This worked example follows a nanobody redesigned against a DUF3846 domain-containing protein from Faecalibacterium.

Target, numbered from the first residue shown: MERYVIVIPADEEQKARLVRCDDGDTCKLETLQELVGGCIETAESCLAANWAREDVDSIQLIVNEEGLLQELPFNERATDLYQYRYMSGIVGTAVLMAAREDELIGFAKPVCETICGEWDLALEEAGEECRCQTFSPD

Starting nanobody, also numbered straight through from its first residue: QVQLQESGGGLVQAGGSLRLSCAVSGITISRFNMYWYRQAPGKQRELVAIILSTGIKIYADSAKGRFTISRDNTKNTVYLQMDNLKPEDTAVYYCNARLHGLKYWGQGTQVTVSS

Structure prediction before any mutation:
């Protein structure tokens, strides 16, 4: 089964995107570090574990450990998914993953699509992103 | 005063094993994310493995399948079991504890793998 992680850029003009796991059910450490731009840290998501539609322990946000020191921009969308958003926020790119036992794992693609739909994370479409959109005058 | 003390390093032949320990005093590690880094002469320090406060383990490609990080919160200690060692694993290994911007480093322990 192919698994994906949900990448949420801090720049709200950039859509969220699905990245295929490159190490079985998970991503390589180097891949996660590239996505967040540095050493990684996890933050607990407010999503209950059952959003993964499989037996997992929790849902986590993967973020840059030094994001505040590097003055990374506030990530409103990731902060909305953060368990403790009323006490502090998420900065920089965040990656949503599940935790199962002692490992981080990605989600099945339909699970990613459900989470993104329910949490208003517009997903980047494969290819043809620059297709013209019709505007309706009036 | 917070102190992280690594031990268990030494000289080993290629293919051998070592178990590093990081004994911590001055803080309780149960809420900390614990890291092992290594630095070979003339190279930048690189991350080897992480064990999160939740017990989640994450490995660099160079360590996956050969190294195992673990923690024992009752002993306030973190371990790195290193198996199938290679000469390129030769480095000073450092323990690091992190929580919300707090960072504590150990002094390091030398690991030397002969061919």

Every structure and every verdict on binding below is a computer prediction of how good the interface looks; none has been tested at the bench.

### Trial 1: I56Y

The first mutation was in CDR2, where the binder's Ile56 became tyrosine. The starting design had no reliable modelled placement on the target, so no contact could be assigned to Ile56. The swap exchanged a compact, greasy side chain for a larger aromatic one carrying a hydroxyl group.

The variant ranked worse than the starting design, so Ile56 was kept. Tyr56 had no dependable placement either, and the contacts cannot explain the result. One inference is that the site did not suit so much extra bulk.

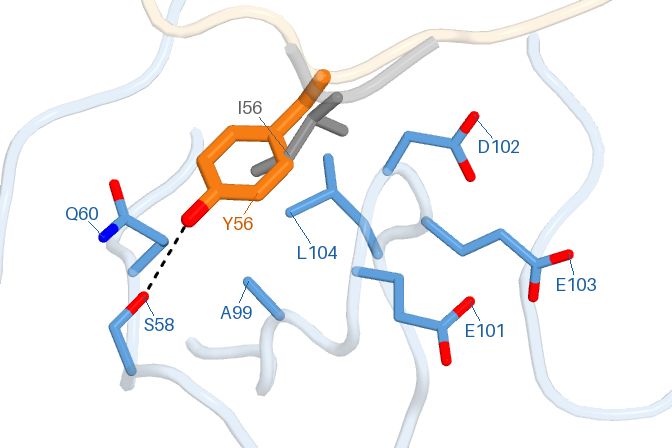
Close-up of I56Y, with the old side chain in gray, the new one in orange and target residues in blue, including Gln60, Ala99, Asp102 and Leu104. The close-ups each come from a single predicted structure, whose polar contacts are dashed; the text goes by what most predictions agree on, which may be fewer bonds.

### Trial 2: I56V

The same position was changed again, this time to valine. Valine is aliphatic and branched like isoleucine but one carbon smaller, so this was a much gentler mutation. As before, the old residue had no contacts that could be trusted.

The predicted effect was negative, and Ile56 stayed in the running best. No reliable placement emerged for Val56. The smaller side chain has less greasy surface to bury, which may be why even this modest trim was unfavorable.

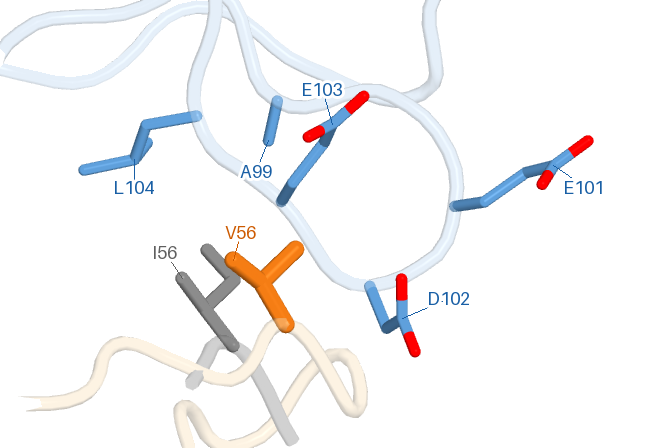
Close-up of I56V, with target residues Ala99, Asp102, Glu103 and Leu104 among those drawn.

### Trial 3: Y59H and G101V

Two mutations were made together. At the end of CDR2, Tyr59 became histidine, a smaller ring that is more polar. In CDR3, Gly101 became valine, which added a branched side chain where there had been none. Neither original residue had a contact that could be read with confidence.

The pair was predicted to be tolerated, with essentially no change in rank, and the running best stayed as it was. The new residues had no trustworthy contacts, so the model gave no structural reason for this neutrality.

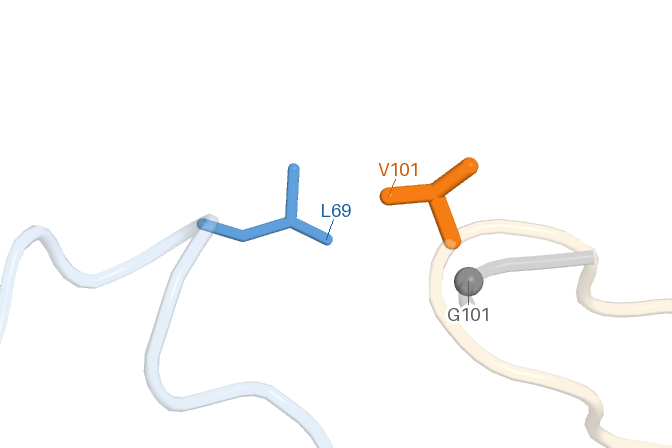
Close-up of G101V, with target residue Leu69 drawn.

### Trial 4: I56L and I58E

Both mutations were in CDR2. Ile56 became leucine, which has the same number of carbons but branches at a different point. Ile58 became glutamate, replacing a greasy side chain with a negatively charged one. Neither isoleucine had an assignable contact beforehand.

This double variant was a poorer predicted binder, and both isoleucines were retained. Its placement was also unreliable. The target is rich in acidic residues, so a new negative charge could plausibly be unwelcome, but the pair does not show which mutation did the harm.

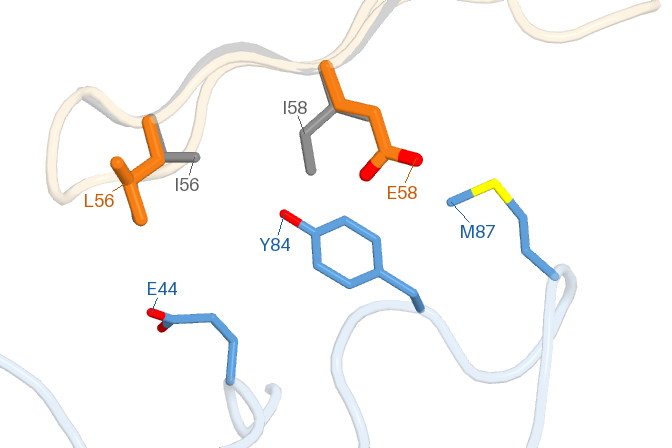
Close-up of I56L and I58E, with the old binder laid onto the new pose and target residues Glu44, Tyr84 and Met87 drawn.

### Trial 5: G101V

Here the CDR3 mutation from the earlier pair was made alone. Gly101 became valine while Tyr59 remained. Glycine has no side chain to offer a partner, and no contact could be assigned to it.

The rank was again about level with the running best, which was left unchanged. Val101 gained no dependable contact. A small greasy side chain that finds no clear partner would be expected to matter little, and that fits both trials of this mutation.

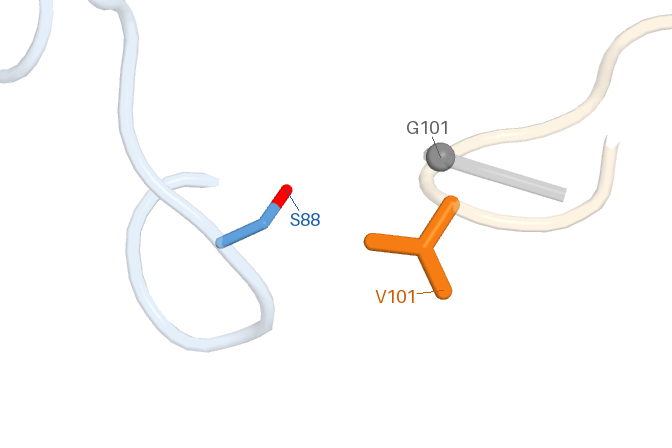
Close-up of G101V, with the old binder laid onto the new pose and target residue Ser88 drawn.

### Trial 6: G55R and K103M

In CDR2, Gly55 became arginine, gaining a long, positively charged side chain. In CDR3, Lys103 became methionine, giving up a positive charge for a flexible, greasy chain. Neither original residue had a contact that could be trusted.

The pair was predicted to be advantageous, and both mutations were carried forward. Arg55 now came lightly against the target's Asp102, while Met103 had no lasting contact. Attraction between Arg55 and the acidic Asp102 may have contributed, but the two mutations were never separated.

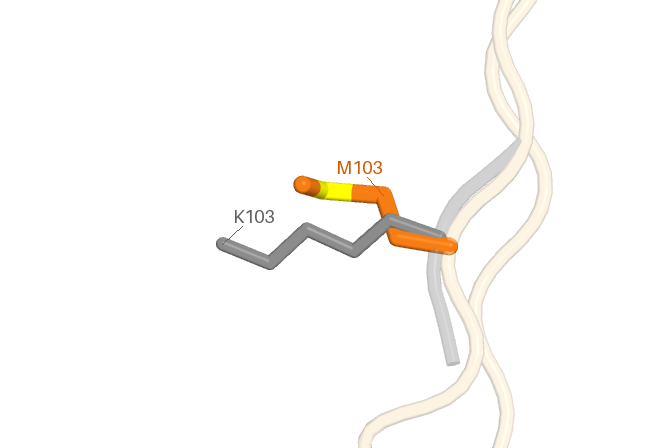
Close-up of K103M, with the old binder laid onto the new pose and no target residue near enough to be drawn.

### Trial 7: I56L and H100Y

The running best now had a placement with readable contacts. Ile56 lay against the target's Leu104, and the backbone of His100, in CDR3, hydrogen-bonded to the target's Glu65. The variant changed Ile56 to leucine and His100 to tyrosine.

It ranked worse, so neither mutation was kept. The model no longer gave a reliable placement for either new residue. Since His100 had bonded through its backbone, changing its side chain need not have removed that bond directly. The contacts do not show which mutation was responsible.

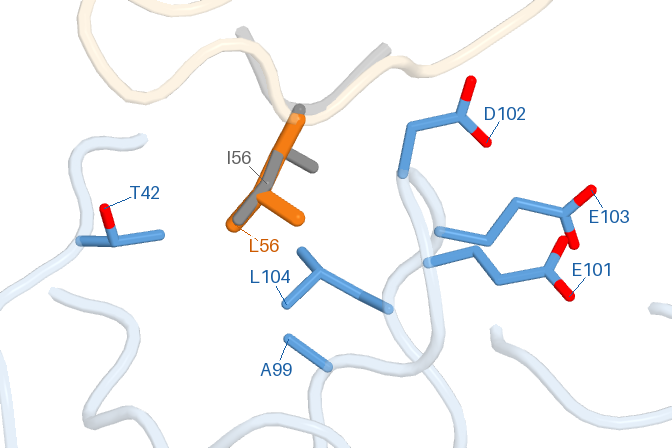
Close-up of I56L, with target residues Thr42, Ala99, Asp102, Glu103 and Leu104 among those drawn.

### Trial 8: N33G and I50T

Asn33, in CDR1, brushed the target's Ile40, Glu41 and Glu65. Ile50, at the start of CDR2, rested against the target's Leu29, one greasy residue on another. The variant replaced Asn33 with glycine, removing the side chain altogether, and Ile50 with threonine, which is smaller and more polar.

Together these mutations were predicted to destabilize the complex, and the running best was retained. Neither new residue had a dependable contact. Both changes took away side-chain surface that had faced the target, a likely reason for the loss, though their shares cannot be divided.

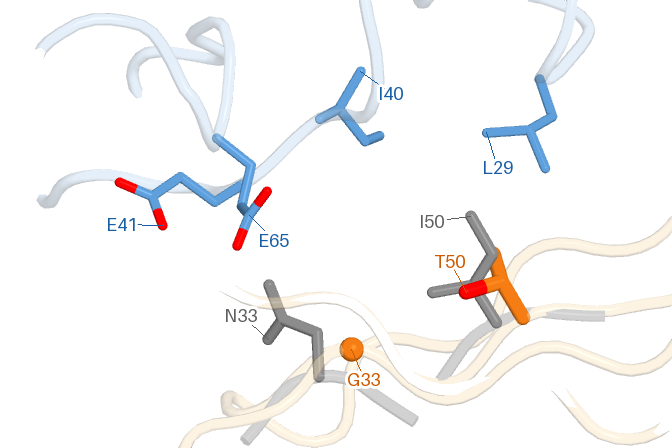
Close-up of I50T and N33G, with target residues Leu29, Ile40, Glu41 and Glu65 drawn.

### Trial 9: M103R

Met103 in CDR3 had no steady partner on the target. This mutation made it arginine, restoring a positive charge to a position that had started as lysine.

The change was predicted to be tolerated but brought no clear gain, so Met103 remained. Arg103 did form a salt bridge with the target's Glu66. Elsewhere, however, the binder's Arg98 lost its contact with the target's Cys39. The new charge pair may have been offset by that loss.

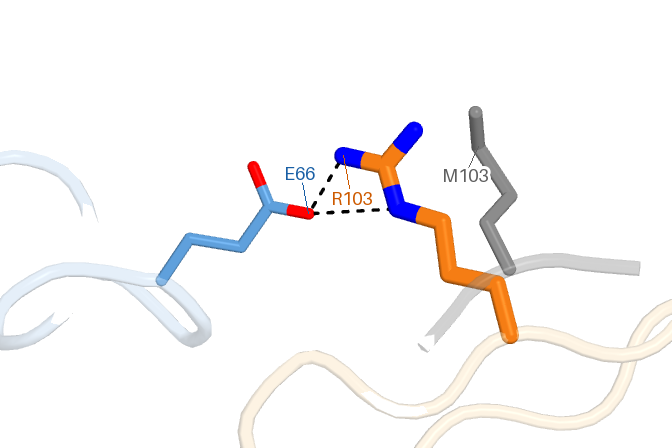
Close-up of M103R, with target residue Glu66 drawn.

### Trial 10: Y35V and H100V

Tyr35, in CDR1, lightly touched the target's Cys39 and Ile40. His100 still held its backbone hydrogen bond to the target's Glu65. Both became valine, so the variant lost an aromatic ring with a hydroxyl group at one position and a polar ring at the other.

The predicted effect was negative, and both original residues stayed. Neither valine had a reliable contact. Valine is smaller than either residue it replaced and cannot hydrogen-bond through its side chain, which may have weakened this part of the interface. The pair leaves open which position mattered more.

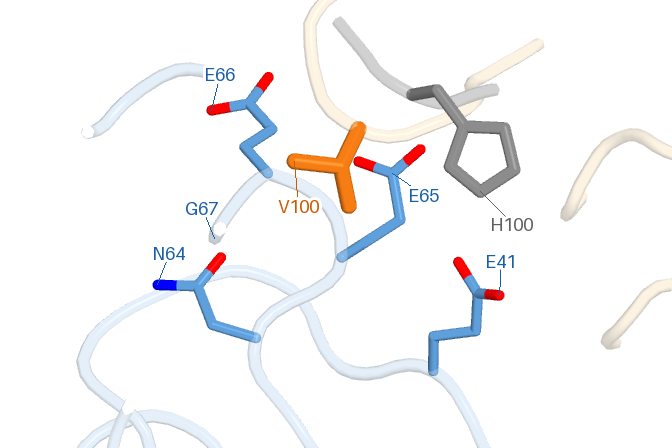
Close-up of H100V, with the variant laid onto the earlier design's pose and target residues Glu41, Glu65 and Glu66 among those drawn.

### Trial 11: L52F

Leu52, in CDR2, sat against the target's Thr42. The mutation to phenylalanine kept the site greasy but gave it a larger, flat aromatic ring.

This variant ranked far better and became the running best. Phe52 reached across the target's Ile40, Glu41 and Thr42, and the binder's Ile56 also gained contact with the target's Gln60. Arg98 lost its contact with Cys39, yet the overall change was strongly favorable. The likely reason is size: the ring covered more of the target than leucine had. As the only mutation made, L52F earns the credit.

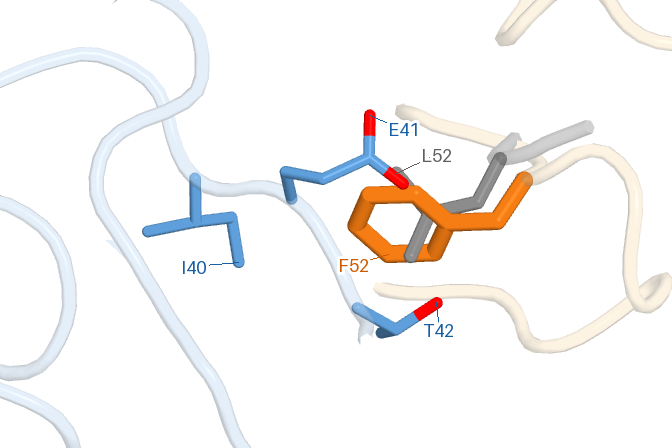
Close-up of L52F, with target residues Ile40, Glu41 and Thr42 drawn.

### Trial 12: I56L and G101F

In the new running best, Ile56 lay against the target's Gln60, Ala99 and Leu104, while Gly101 just met the target's Leu69. The variant put leucine at 56 and a bulky phenylalanine at 101.

It was a poorer predicted binder, and neither mutation was adopted. Phe101 did settle against Leu69. Leu56 kept Gln60 and Ala99 but exchanged Leu104 for the acidic Asp102 and Glu103. Trading a greasy partner for charged ones may have cost more than the new ring supplied, although the two effects were not isolated.

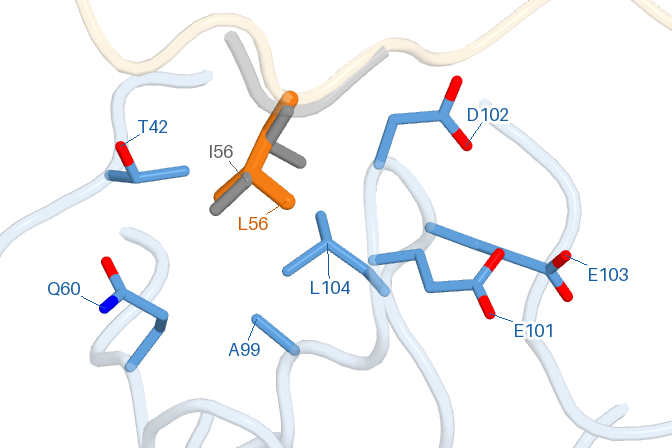
Close-up of I56L, with target residues Gln60, Ala99, Asp102, Glu103 and Leu104 among those drawn.

### Trial 13: M103R

The arginine mutation at position 103 was tried again, now with Phe52 in place. Met103 touched the target's Glu66 only lightly.

This time the mutation was predicted to be advantageous, and Arg103 was carried forward. It formed salt bridges with both Glu65 and Glu66 of the target, and the backbone of the binder's Asp61 gained a hydrogen bond to the target's Glu30. Pairing a positive charge with two acidic residues, rather than the single one seen earlier, may explain the different result. The same mutation can be worth more once its surroundings have changed.

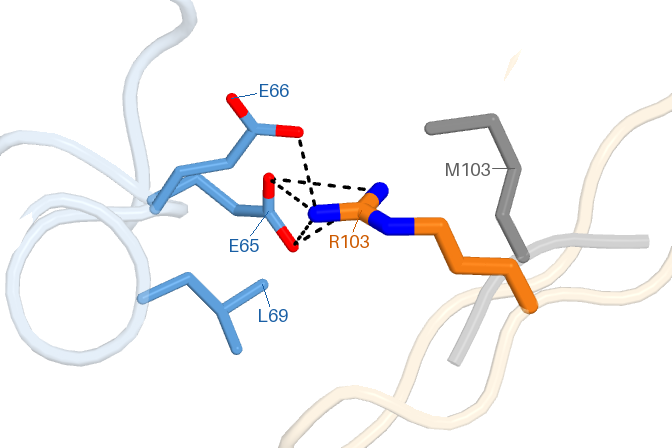
Close-up of M103R, with target residues Glu65, Glu66 and Leu69 drawn.

### Trial 14: R98K

Arg98, in CDR3, formed a salt bridge with the target's Glu65. Lysine kept the positive charge but on a slimmer side chain.

The variant ranked better, and Lys98 was kept. Its side chain hydrogen-bonded to the backbone of Glu65 and lay against that residue. The binder's Tyr35 gained a hydrogen bond to Glu65 as well, while Arg103 gave up its salt bridge with Glu66. The smaller lysine may have left room for Tyr35 to share Glu65.

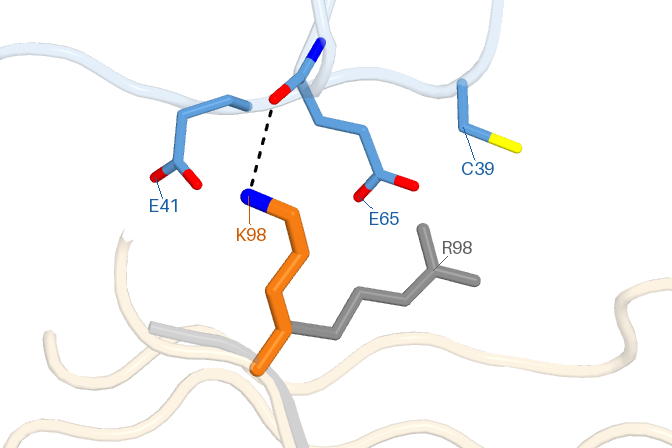
Close-up of R98K, with target residues Cys39, Glu41 and Glu65 drawn.

### Trial 15: Y59S and G101D

Tyr59 only grazed the target's Leu29, and Gly101 had no steady contact. The variant made Tyr59 a small, polar serine and gave position 101 a negative charge as aspartate.

The pair was predicted to stabilize the complex, and both mutations entered the running best. Ser59 still only grazed Leu29, and Asp101 found no steady partner. Elsewhere, the binder's Lys57 came against the target's Glu103 and Asp61 against Lys28, while Ile58 lost its contact with Ile40. The contacts of the mutated residues do not explain the gain, and neither mutation can be credited alone.

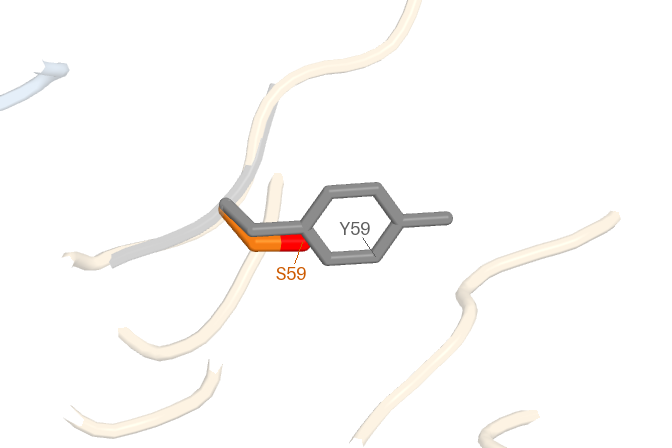
Close-up of Y59S, with no target residue near enough to be drawn.

### Trial 16: N33R

By now Asn33 hydrogen-bonded to the target's Glu41. Arginine would bring a positive charge to a spot beside two acidic target residues, Glu41 and Glu65, but it is also much larger than asparagine.

The mutation was predicted to be strongly damaging, and Asn33 was kept. Arg33 nevertheless formed salt bridges with both glutamates, and Lys98 gained one with Glu65. The binder's Asp61 also came near the target's Glu30, a pairing of like charges. The listed contacts do not account for so large a drop; the bulk of arginine in this spot is one possible reason.

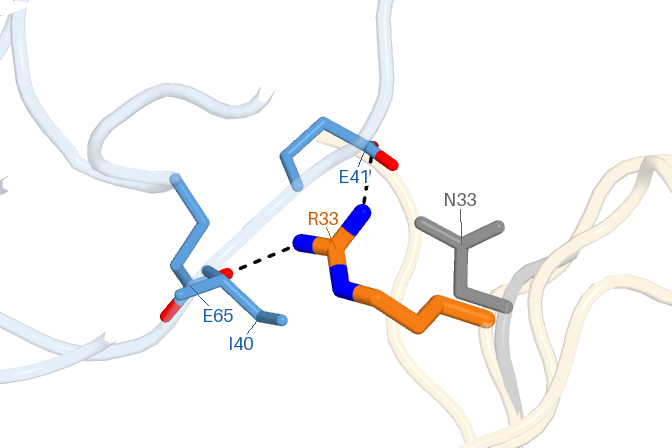
Close-up of N33R, with target residues Ile40, Glu41 and Glu65 drawn.

### Trial 17: N33D and K57Q

Asn33 held its hydrogen bond to the target's Glu41. Lys57, in CDR2, shared a backbone-to-backbone hydrogen bond with the target's Asp102 and lay against Glu103. The variant made Asn33 a negatively charged aspartate of similar size and Lys57 a neutral glutamine.

The variant ranked worse, and both mutations were dropped. Asp33 sat near Glu41, negative beside negative. Gln57 kept the backbone bond to Asp102 but lost the contact with Glu103. Lys98 gained a salt bridge with Glu41, which did not make up the difference. Both mutations made the binder less positive beside acidic residues, a likely cause, though their shares are unknown.

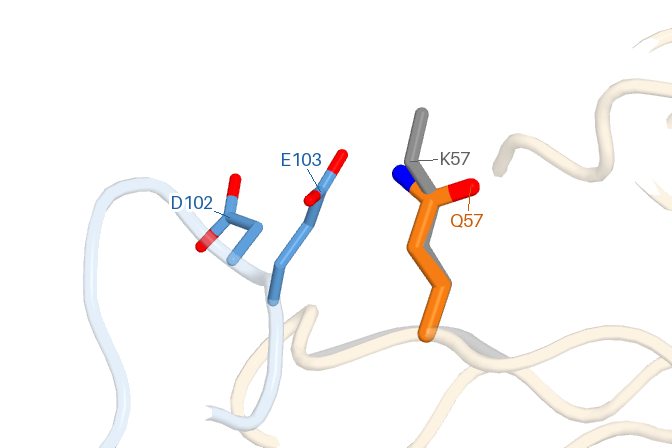
Close-up of K57Q, with target residues Asp102 and Glu103 drawn.

### Trial 18: R55Y and K57P

Arg55 lightly touched the target's Asp102, and Lys57 had the same backbone bond to Asp102 and contact with Glu103. The variant replaced them with tyrosine and proline.

It ranked far worse, and Arg55 and Lys57 were retained. No dependable contact remained for either new residue. Both mutations removed a positive charge from beside Asp102 and Glu103, which may have contributed to the large loss, but the pair cannot be divided.

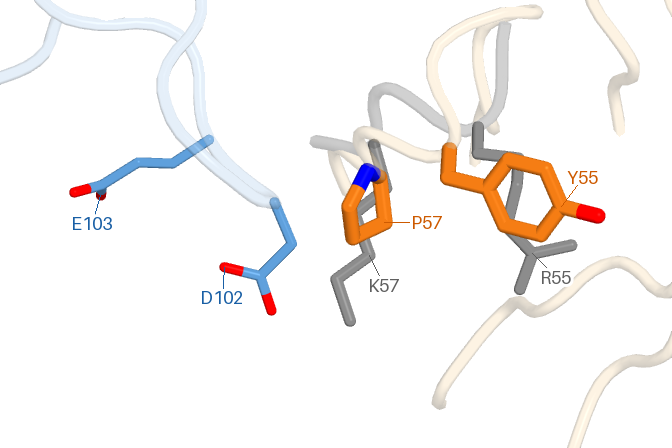
Close-up of K57P and R55Y, with target residues Asp102 and Glu103 drawn.

### The best design and what this target wants

The overall best was the variant from trial 15, predicted to be a far better binder than the starting design. It carried L52F, G55R, Y59S, R98K, G101D and, by way of methionine, K103R.

Final nanobody: QVQLQESGGGLVQAGGSLRLSCAVSGITISRFNMYWYRQAPGKQRELVAIIFSTRIKISADSAKGRFTISRDNTKNTVYLQMDNLKPEDTAVYYCNAKLHDLRYWGQGTQVTVSS

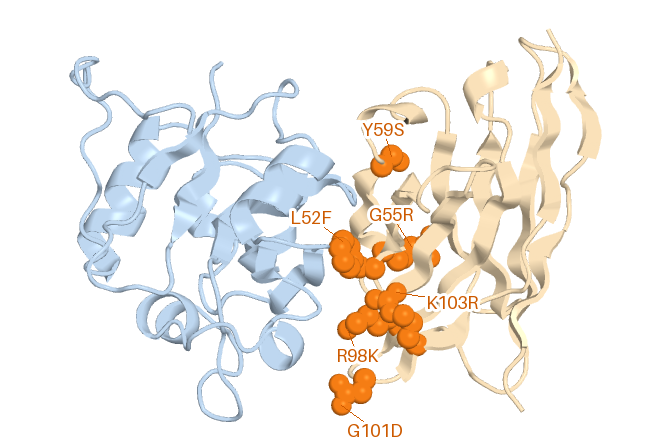
The whole final complex, with the target in pale blue, the binder in pale orange and the side chains that differ from the start shown as orange spheres.

The predictions favor a binder that combines a greasy CDR2 with well-placed positive charges. Position 52 carries the clearest lesson: a large aromatic side chain, phenylalanine, covers the target's Ile40, Glu41 and Thr42. Position 56 favors isoleucine, which meets Gln60, Ala99 and Leu104. Tyrosine and valine each ranked worse there alone, and leucine did so in three pairs. Ile58 and the framework residue Leu47 both meet Leu29. Glutamate at 58 was tried only within an unfavorable pair, and Leu47 was never varied.

Around this greasy center, the target presents acidic residues. Lys98 and Arg103 engage Glu65, Lys57 lies by Glu103, and the framework residue Lys64 pairs with Asp23, though Lys64 was never tested by mutation. At 103, arginine was neutral in one setting and favorable in another, so the value of a charge depends on its surroundings. Arg55 touches Asp102 only lightly, and its benefit was never isolated.

Positive charge is not welcome everywhere. Position 33 favors asparagine, neutral and medium-sized, bonding to Glu41: arginine alone was strongly unfavorable, while glycine and aspartate ranked worse within pairs. Tyr35, which bonds to Glu65, seems worth keeping, though valine was tried there only alongside another mutation.

Position 101 is more permissive: valine was neutral, and aspartate was part of a favorable pair. What the predictions advise against is disturbing Ile56, enlarging position 33, or stripping positive charge from the part of CDR2 that faces Asp102 and Glu103, with the last point resting on paired mutations.